Interviewer: The target is a nucleic acid-binding protein from Cyanophyceae: MIVVSDTSPICYLLLIGEIGILPQLYGRVLIPKIVQQELSNLKSPKIVRKWIDAPPDWLIIENVTDSFDHDLEVLDLGERAAILLAERKDATLVTVGSLIFEQSGE

The starting minibinder is: MKKRFHFDKVYVRVNGRLKRATMDVVLNPDGTLVVDITFDEPLNPGDQEYLYRTLASYADSVEFDKDGRRVRMIIKN

Predicted starting complex, target first:
Amino acid sequence: MIVVSDTSPICYLLLIGEIGILPQLYGRVLIPKIVQQELSNLKSPKIVRKWIDAPPDWLIIENVTDSFDHDLEVLDLGERAAILLAERKDATLVTVGSLIFEQSGE
Amino acid sequence: MKKRFHFDKVYVRVNGRLKRATMDVVLNPDGTLVVDITFDEPLNPGDQEYLYRTLASYADSVEFDKDGRRVRMIIKN
């Protein structure tokens, strides 16, 4: 199964210490180069920047060629790039948006 | 420890089109994953069959609800 992610799900999972769910769920995850750049941005939390500086083997970074697609112009750059990469790779799933996490012990 | 992840926006490719959904993931202590994908609109039977075949090659079980709006896959460790 080919899965593409936007910036937000990765950032949220890193901040809560649960990034390891991604390889358990999907095995490998693709991100566009622009998403890597967003994660590397100096405005990103230090834990996120340090993580993307030495990315795990299961994270695949792919360039997407710029294209004009008027239907995608209302989306942010990261989400737009993730959708374009997913179309190029015929990905089954694209994860974007926010994450809510909880855990219960037994 | 049981862990729950709610992804409030995903897109799923169904029969050549991206369909908007939410996704709920439960990671059980034994490593079993239960994944529920809830679509904004019910999938028609042909789209359900397409997605079943795609997910069944990956997951240990795949089940649609009776309306075709929600699909559950189970992935065992």

Designer: However plausible, all the structures and binding effects here are computed, not measured.

Interviewer: The binder first takes K9L and V10I. Lys9 makes a salt bridge with target Glu79, and Val10 touches target Leu93 and Thr95. Does the variant hold on as well?

Designer: Yes, even better in the prediction, and it becomes the running best. Leu9 loses the bridge but keeps a backbone hydrogen bond to target Val96. Ile10 keeps both neighbours. Extra nonpolar surface may suit this strand.

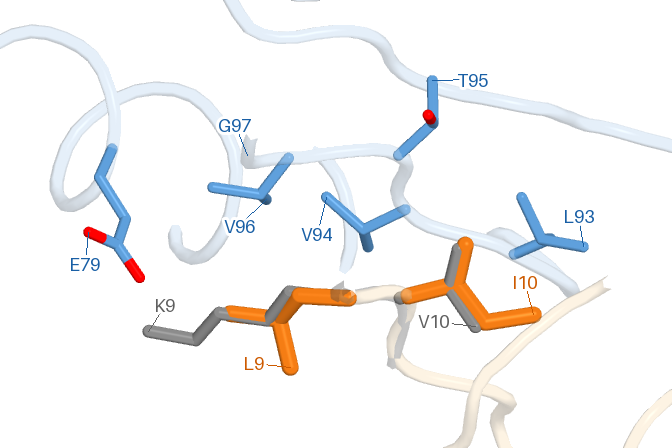
K9L and V10I near target Glu79, Leu93 and Val96, with old side chains gray, new ones orange and target residues blue. Each close-up shows one of several predicted models, with close polar atoms joined by dashes; the text goes by what most predictions agree on, which may be fewer bonds.

Interviewer: Next come L27R, L55F and A59Y. Leu27 touches target Ile21, Leu55 grazes target Met1, and Ala59 has no steady partner. Does this outperform the running best?

Designer: It does, as modelled, and all three carry forward. Arg27 hydrogen-bonds to target Gln24, while the new rings only brush the target. That bond may help, but its contribution isn't isolated.

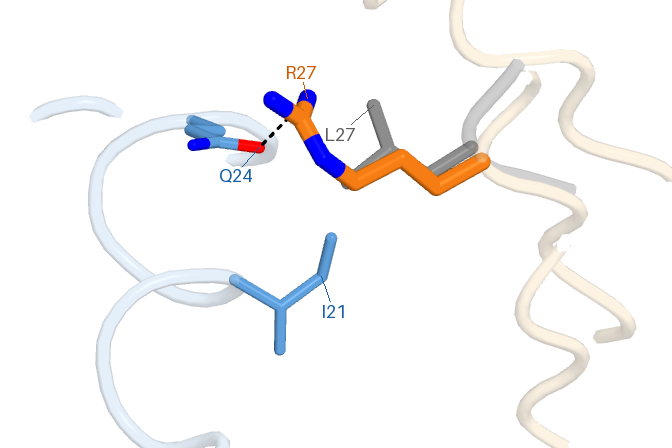
L27R beside target Ile21 and Gln24.

Interviewer: Do R13L, R27T and L33Y gain or lose affinity? Arg13 bonds to target Asp90 and the Ala86 and Ala91 backbones, Arg27 to Gln24, and Leu33 touches target Ile21, Gln24 and Leu25.

Designer: Predicted affinity falls sharply. Tyr33 keeps those neighbours, but both arginines' side-chain bonds vanish, which probably explains the loss.

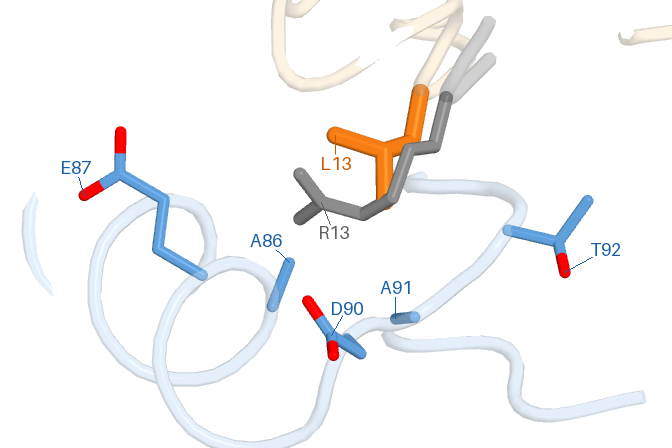
R13L near target Ala86, Asp90 and Ala91.

Interviewer: Does the hold survive F5V, H6W and F7W? Phe5 nestles among target Leu13, Glu18, Ile21, Leu99 and Phe101. His6 pairs with target Ile100, and Phe7 touches Leu99.

Designer: No, the predicted hold is far weaker. Trp6 moves against target Pro9, Tyr12 and Leu13, and backbone bonds to target Ile100 and Ser104 disappear, suggesting a displaced strand.

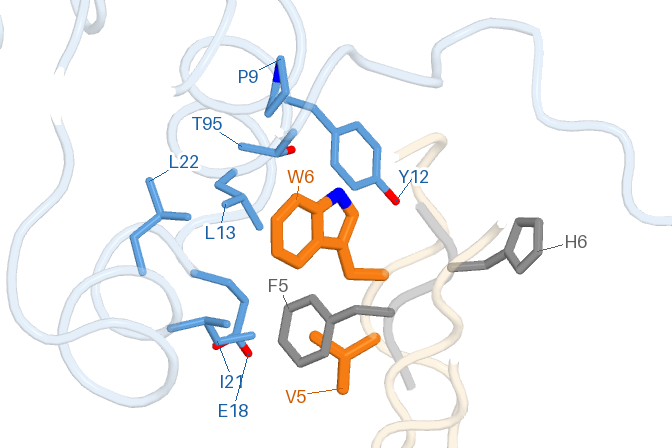
H6W and F5V near target Tyr12, Leu13 and Ile21.

Interviewer: Does pairing F5L with I10N beat the running best? Phe5 occupies that mostly nonpolar pocket, and Ile10 touches target Leu93 and Thr95.

Designer: No, it is predicted to underperform. Leu5 misses target Leu13 and Glu18, while Asn10 hydrogen-bonds to Thr95 but leaves Leu93. Both likely bury less nonpolar surface.

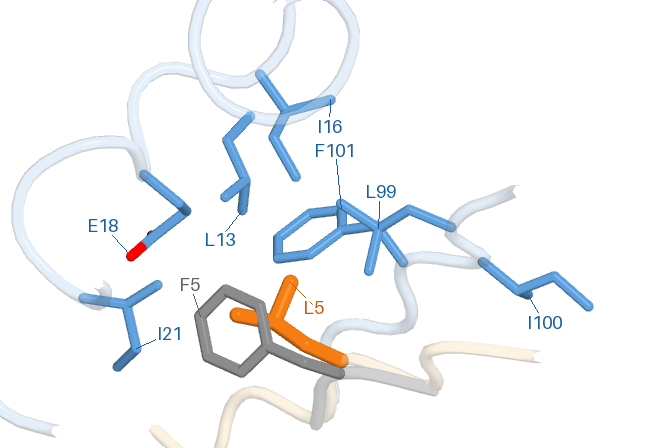
F5L among target Leu13, Ile21, Leu99 and Phe101.

Interviewer: How does affinity move with F5Q, Y11F and L18F? Besides pocket residue Phe5, these replace Tyr11, against target Val94 and Val96, and Leu18, which skims target Ile83.

Designer: Computed affinity drops steeply. No reliable pose emerges, so contacts can't explain it, though a polar glutamine plausibly suits the pocket poorly.

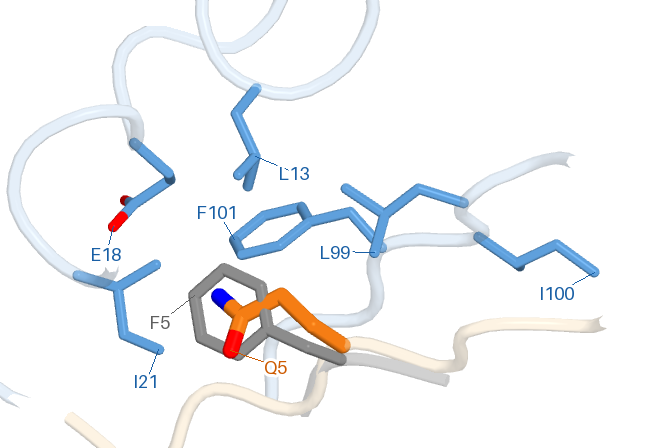
F5Q with target Leu13, Ile21 and Phe101.

Interviewer: With F7W and F55T, does it hold as before? Phe7 touches target Leu99, and Phe55 grazes target Met1 and Thr92.

Designer: No, the modelled hold is much weaker. Trp7 adds target Pro9 and Thr95, while binder Arg13 loses its bond to target Ala86. The bulkier ring may shift the interface, or Thr55 may weaken the binder's helix.

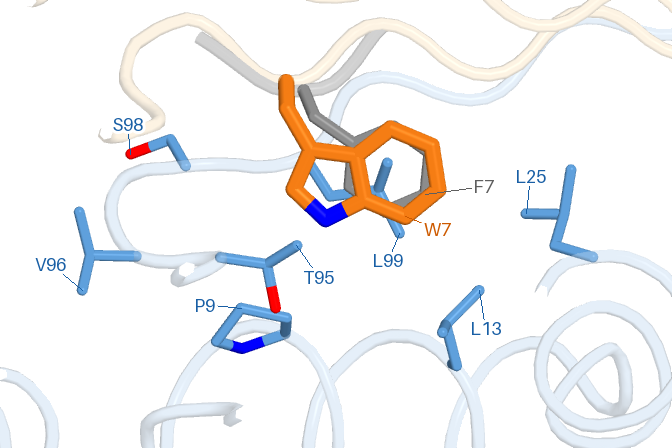
F7W near target Pro9, Thr95 and Leu99.

Interviewer: Are F5V, R13W and Y58W an improvement? Phe5 fills the pocket, Arg13 grips the target's Asp90 loop, and Tyr58 hydrogen-bonds to target Met1.

Designer: No, predicted binding is far poorer. Val5 reaches fewer pocket residues, Trp13 keeps only its backbone bond, and Trp58 loses the hydrogen bond. Each could contribute.

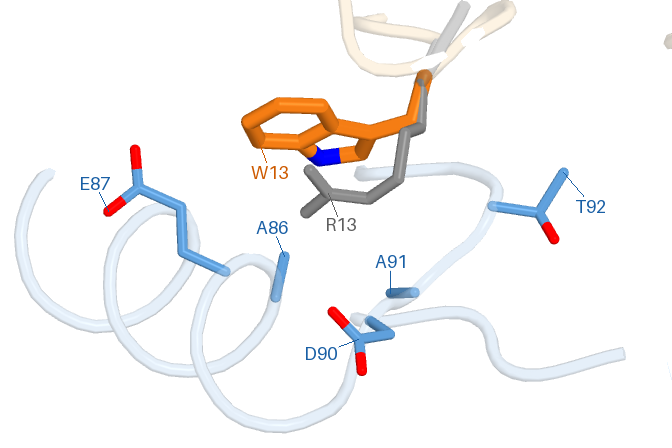
R13W beside target Asp90 and Thr92.

Interviewer: Do R4H and M23Q gain or lose? Arg4 pairs with target Glu102 through its backbone, and Met23 brushes target Leu25 and Tyr26.

Designer: Neither, by prediction, so the running best stays. His4 keeps the pairing, which needs no particular side chain. Gln23 hydrogen-bonds to Tyr26 without evident benefit.

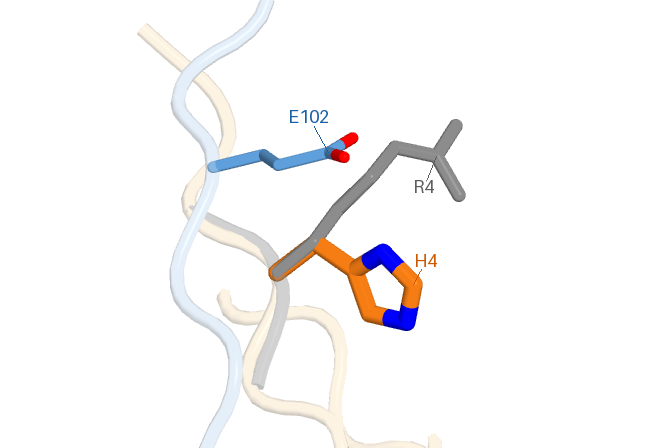
R4H beside target Glu102.

Interviewer: This step combines R4F, F5W and Y59A. Arg4 pairs with target Glu102, Phe5 fills the pocket, and Tyr59 skims target Met1 and Leu25. Does it hold as well?

Designer: Yes, about as well in the model, though it isn't kept. Phe4 still pairs, and Ala59 loses contact. Trp5 touches target Glu18, Ile21 and Phe101, so another aromatic ring seems acceptable.

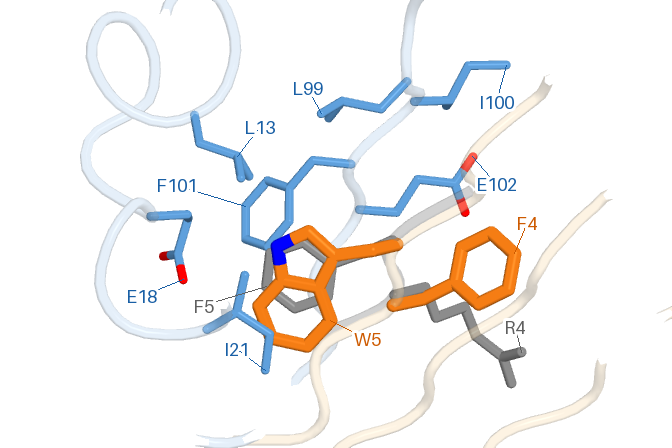
F5W and R4F near target Ile21, Phe101 and Glu102.

Interviewer: Do F7V, L9E and Y11H outperform the running best? Phe7 touches target Leu99, while Leu9 and Tyr11 both meet target Val96.

Designer: No, they fall far behind in predicted binding. Their backbone bonds persist, but Glu9 sits near target Glu79, and those like charges probably repel. Shrinking Phe7 may also cost.

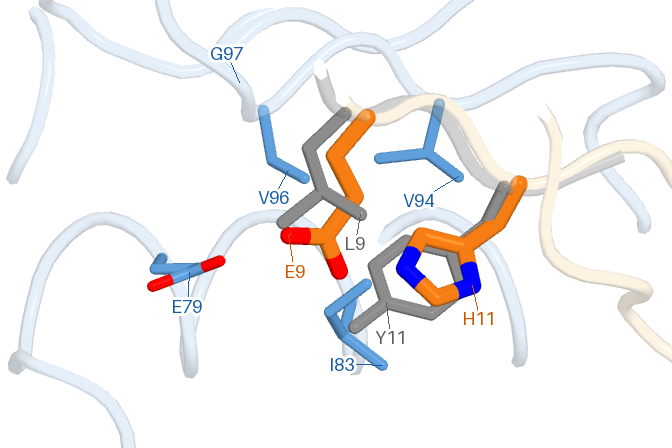
L9E and Y11H near target Glu79, Ile83 and Val96.

Interviewer: What happens to affinity with K2R, L9M and R13K? Lys2 and Leu9 pair with target Ser104 and Val96, and Arg13 bridges to target Asp90.

Designer: Neither gain nor loss is predicted. Both pairings remain, and Lys13 keeps the salt bridge without the bonds to target Ala86 and Ala91. Positive charge may be what counts there.

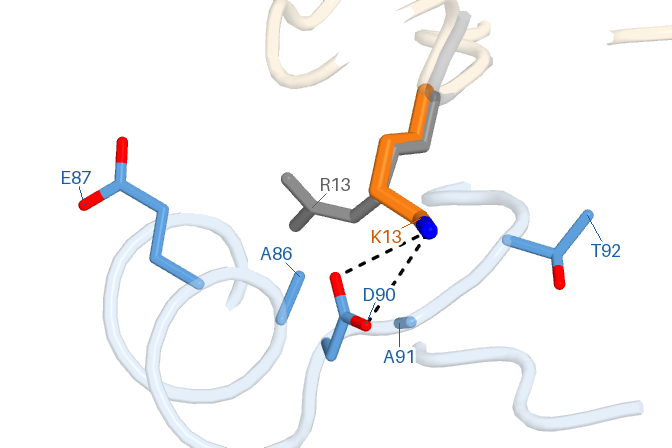
R13K near target Ala86, Asp90 and Ala91.

Interviewer: Does the hold last with M23Q and G46S? Met23 grazes target Leu25 and Tyr26, and Gly46 makes no lasting contact.

Designer: Yes, the expected hold is much the same. Gln23 again bonds to Tyr26, perhaps merely replacing bonds to water, and Ser46 finds no partner.

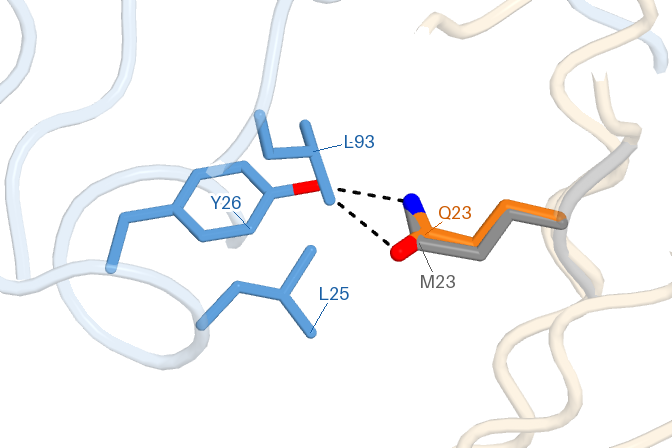
M23Q beside target Leu25 and Tyr26.

Interviewer: Does R4H with I10V come out ahead? Arg4 pairs with target Glu102, and Ile10 touches target Leu93 and Thr95.

Designer: No, computed binding is on par. His4 still pairs, and Val10 loses Leu93. Since restoring valine seems to cost little, K9L may have supplied the first step's gain.

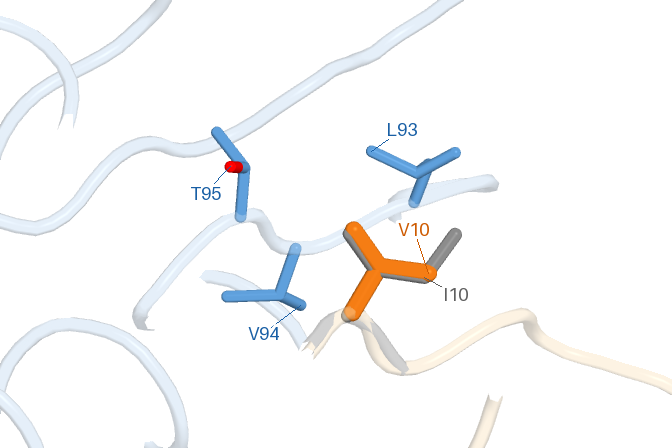
I10V beside target Leu93 and Thr95.

Interviewer: Is affinity gained or lost with R4H and L33F? Arg4 has its backbone pairing, and Leu33 rests against target Ile21, Gln24 and Leu25.

Designer: Neither, as modelled. The pairing stays, and Phe33 keeps Gln24 and Leu25, apparently covering enough of that helix.

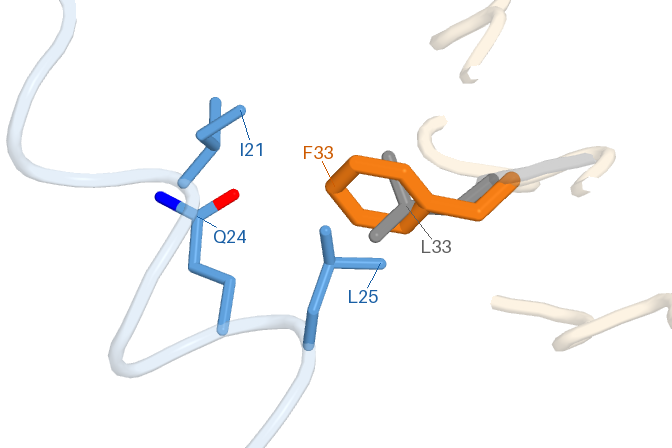
L33F near target Ile21, Gln24 and Leu25.

Interviewer: F5I and F7I replace the two rings that meet target Leu99. Does the binder hold on equally?

Designer: No, far less well by prediction. Ile5 keeps the same pocket neighbours and Ile7 still touches Leu99, so contacts alone don't explain it. Flat rings may fill the space better than branched chains.

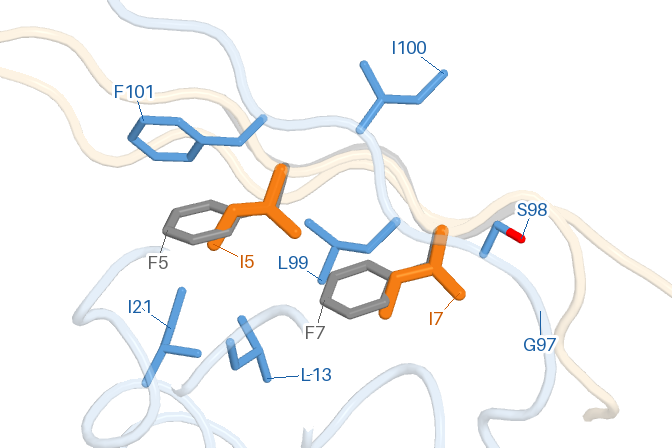
F5I and F7I near target Leu13, Leu99 and Phe101.

Interviewer: Do I37E and Y59I surpass the running best? Ile37 only brushes target Leu93, and Tyr59 target Met1 and Leu25.

Designer: No, modelled binding is much worse. Glu37 still skims Leu93 and Ile59 loses contact, which explains little. Alanine at 59 was tolerated, so I suspect the new charge in nonpolar surroundings.

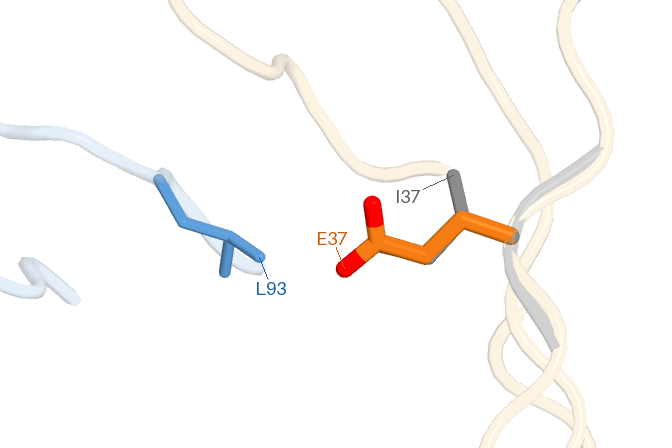
I37E beside target Leu93.

Interviewer: Do F5D, H6I and I10T raise or lower affinity? Phe5 fills the pocket, His6 pairs with target Ile100, and Ile10 touches target Leu93 and Thr95.

Designer: They lower predicted affinity greatly. Asp5 leaves the pocket, Ile6 turns toward target Leu13, and pairing with target Ile100 and Ser104 disappears. The strand probably shifts rather than bury a charge.

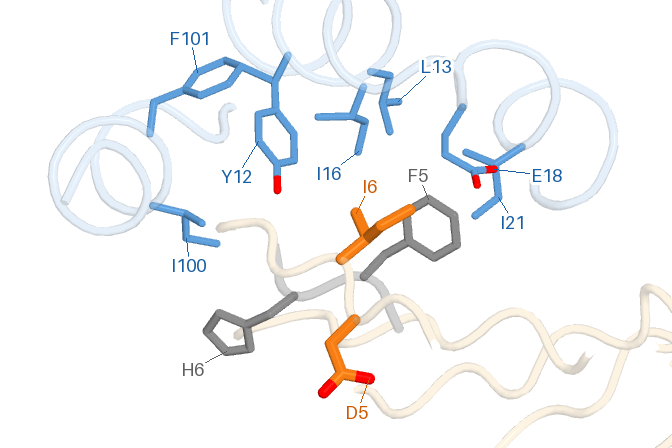
F5D and H6I near target Tyr12, Leu13 and Ile100.

Interviewer: Which design is best overall?

Designer: The one from the second step, carrying K9L, V10I, L27R, L55F and A59Y. It has a confidently modelled interface and is predicted to bind far better than the start: MKKRFHFDLIYVRVNGRLKRATMDVVRNPDGTLVVDITFDEPLNPGDQEYLYRTFASYYDSVEFDKDGRRVRMIIKN

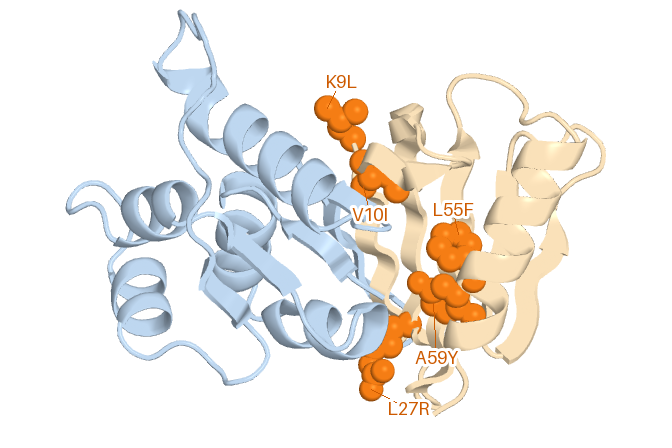
The final complex, target pale blue and binder pale orange, with side chains that differ from the start as orange spheres.

Interviewer: What does this target want from a binder?

Designer: The predictions favor backbone pairing of binder residues 2 to 13 along the target's stretch from Ser104 to Thr92. On the binder, they favor an aromatic at 5, phenylalanine at 7, nonpolar side chains at 9 and 10, and a positive charge at 13 facing target Asp90. Binder Arg27 and a hydrophobic residue at 33 meet the target helix around Gln24, while position 4 tolerates variety.

Mutations came in groups, so individual blame is inferred. Still, the predictions argue against smaller or polar residues at 5, resizing 7, acids at 9 or 37, and losing the charge at 13.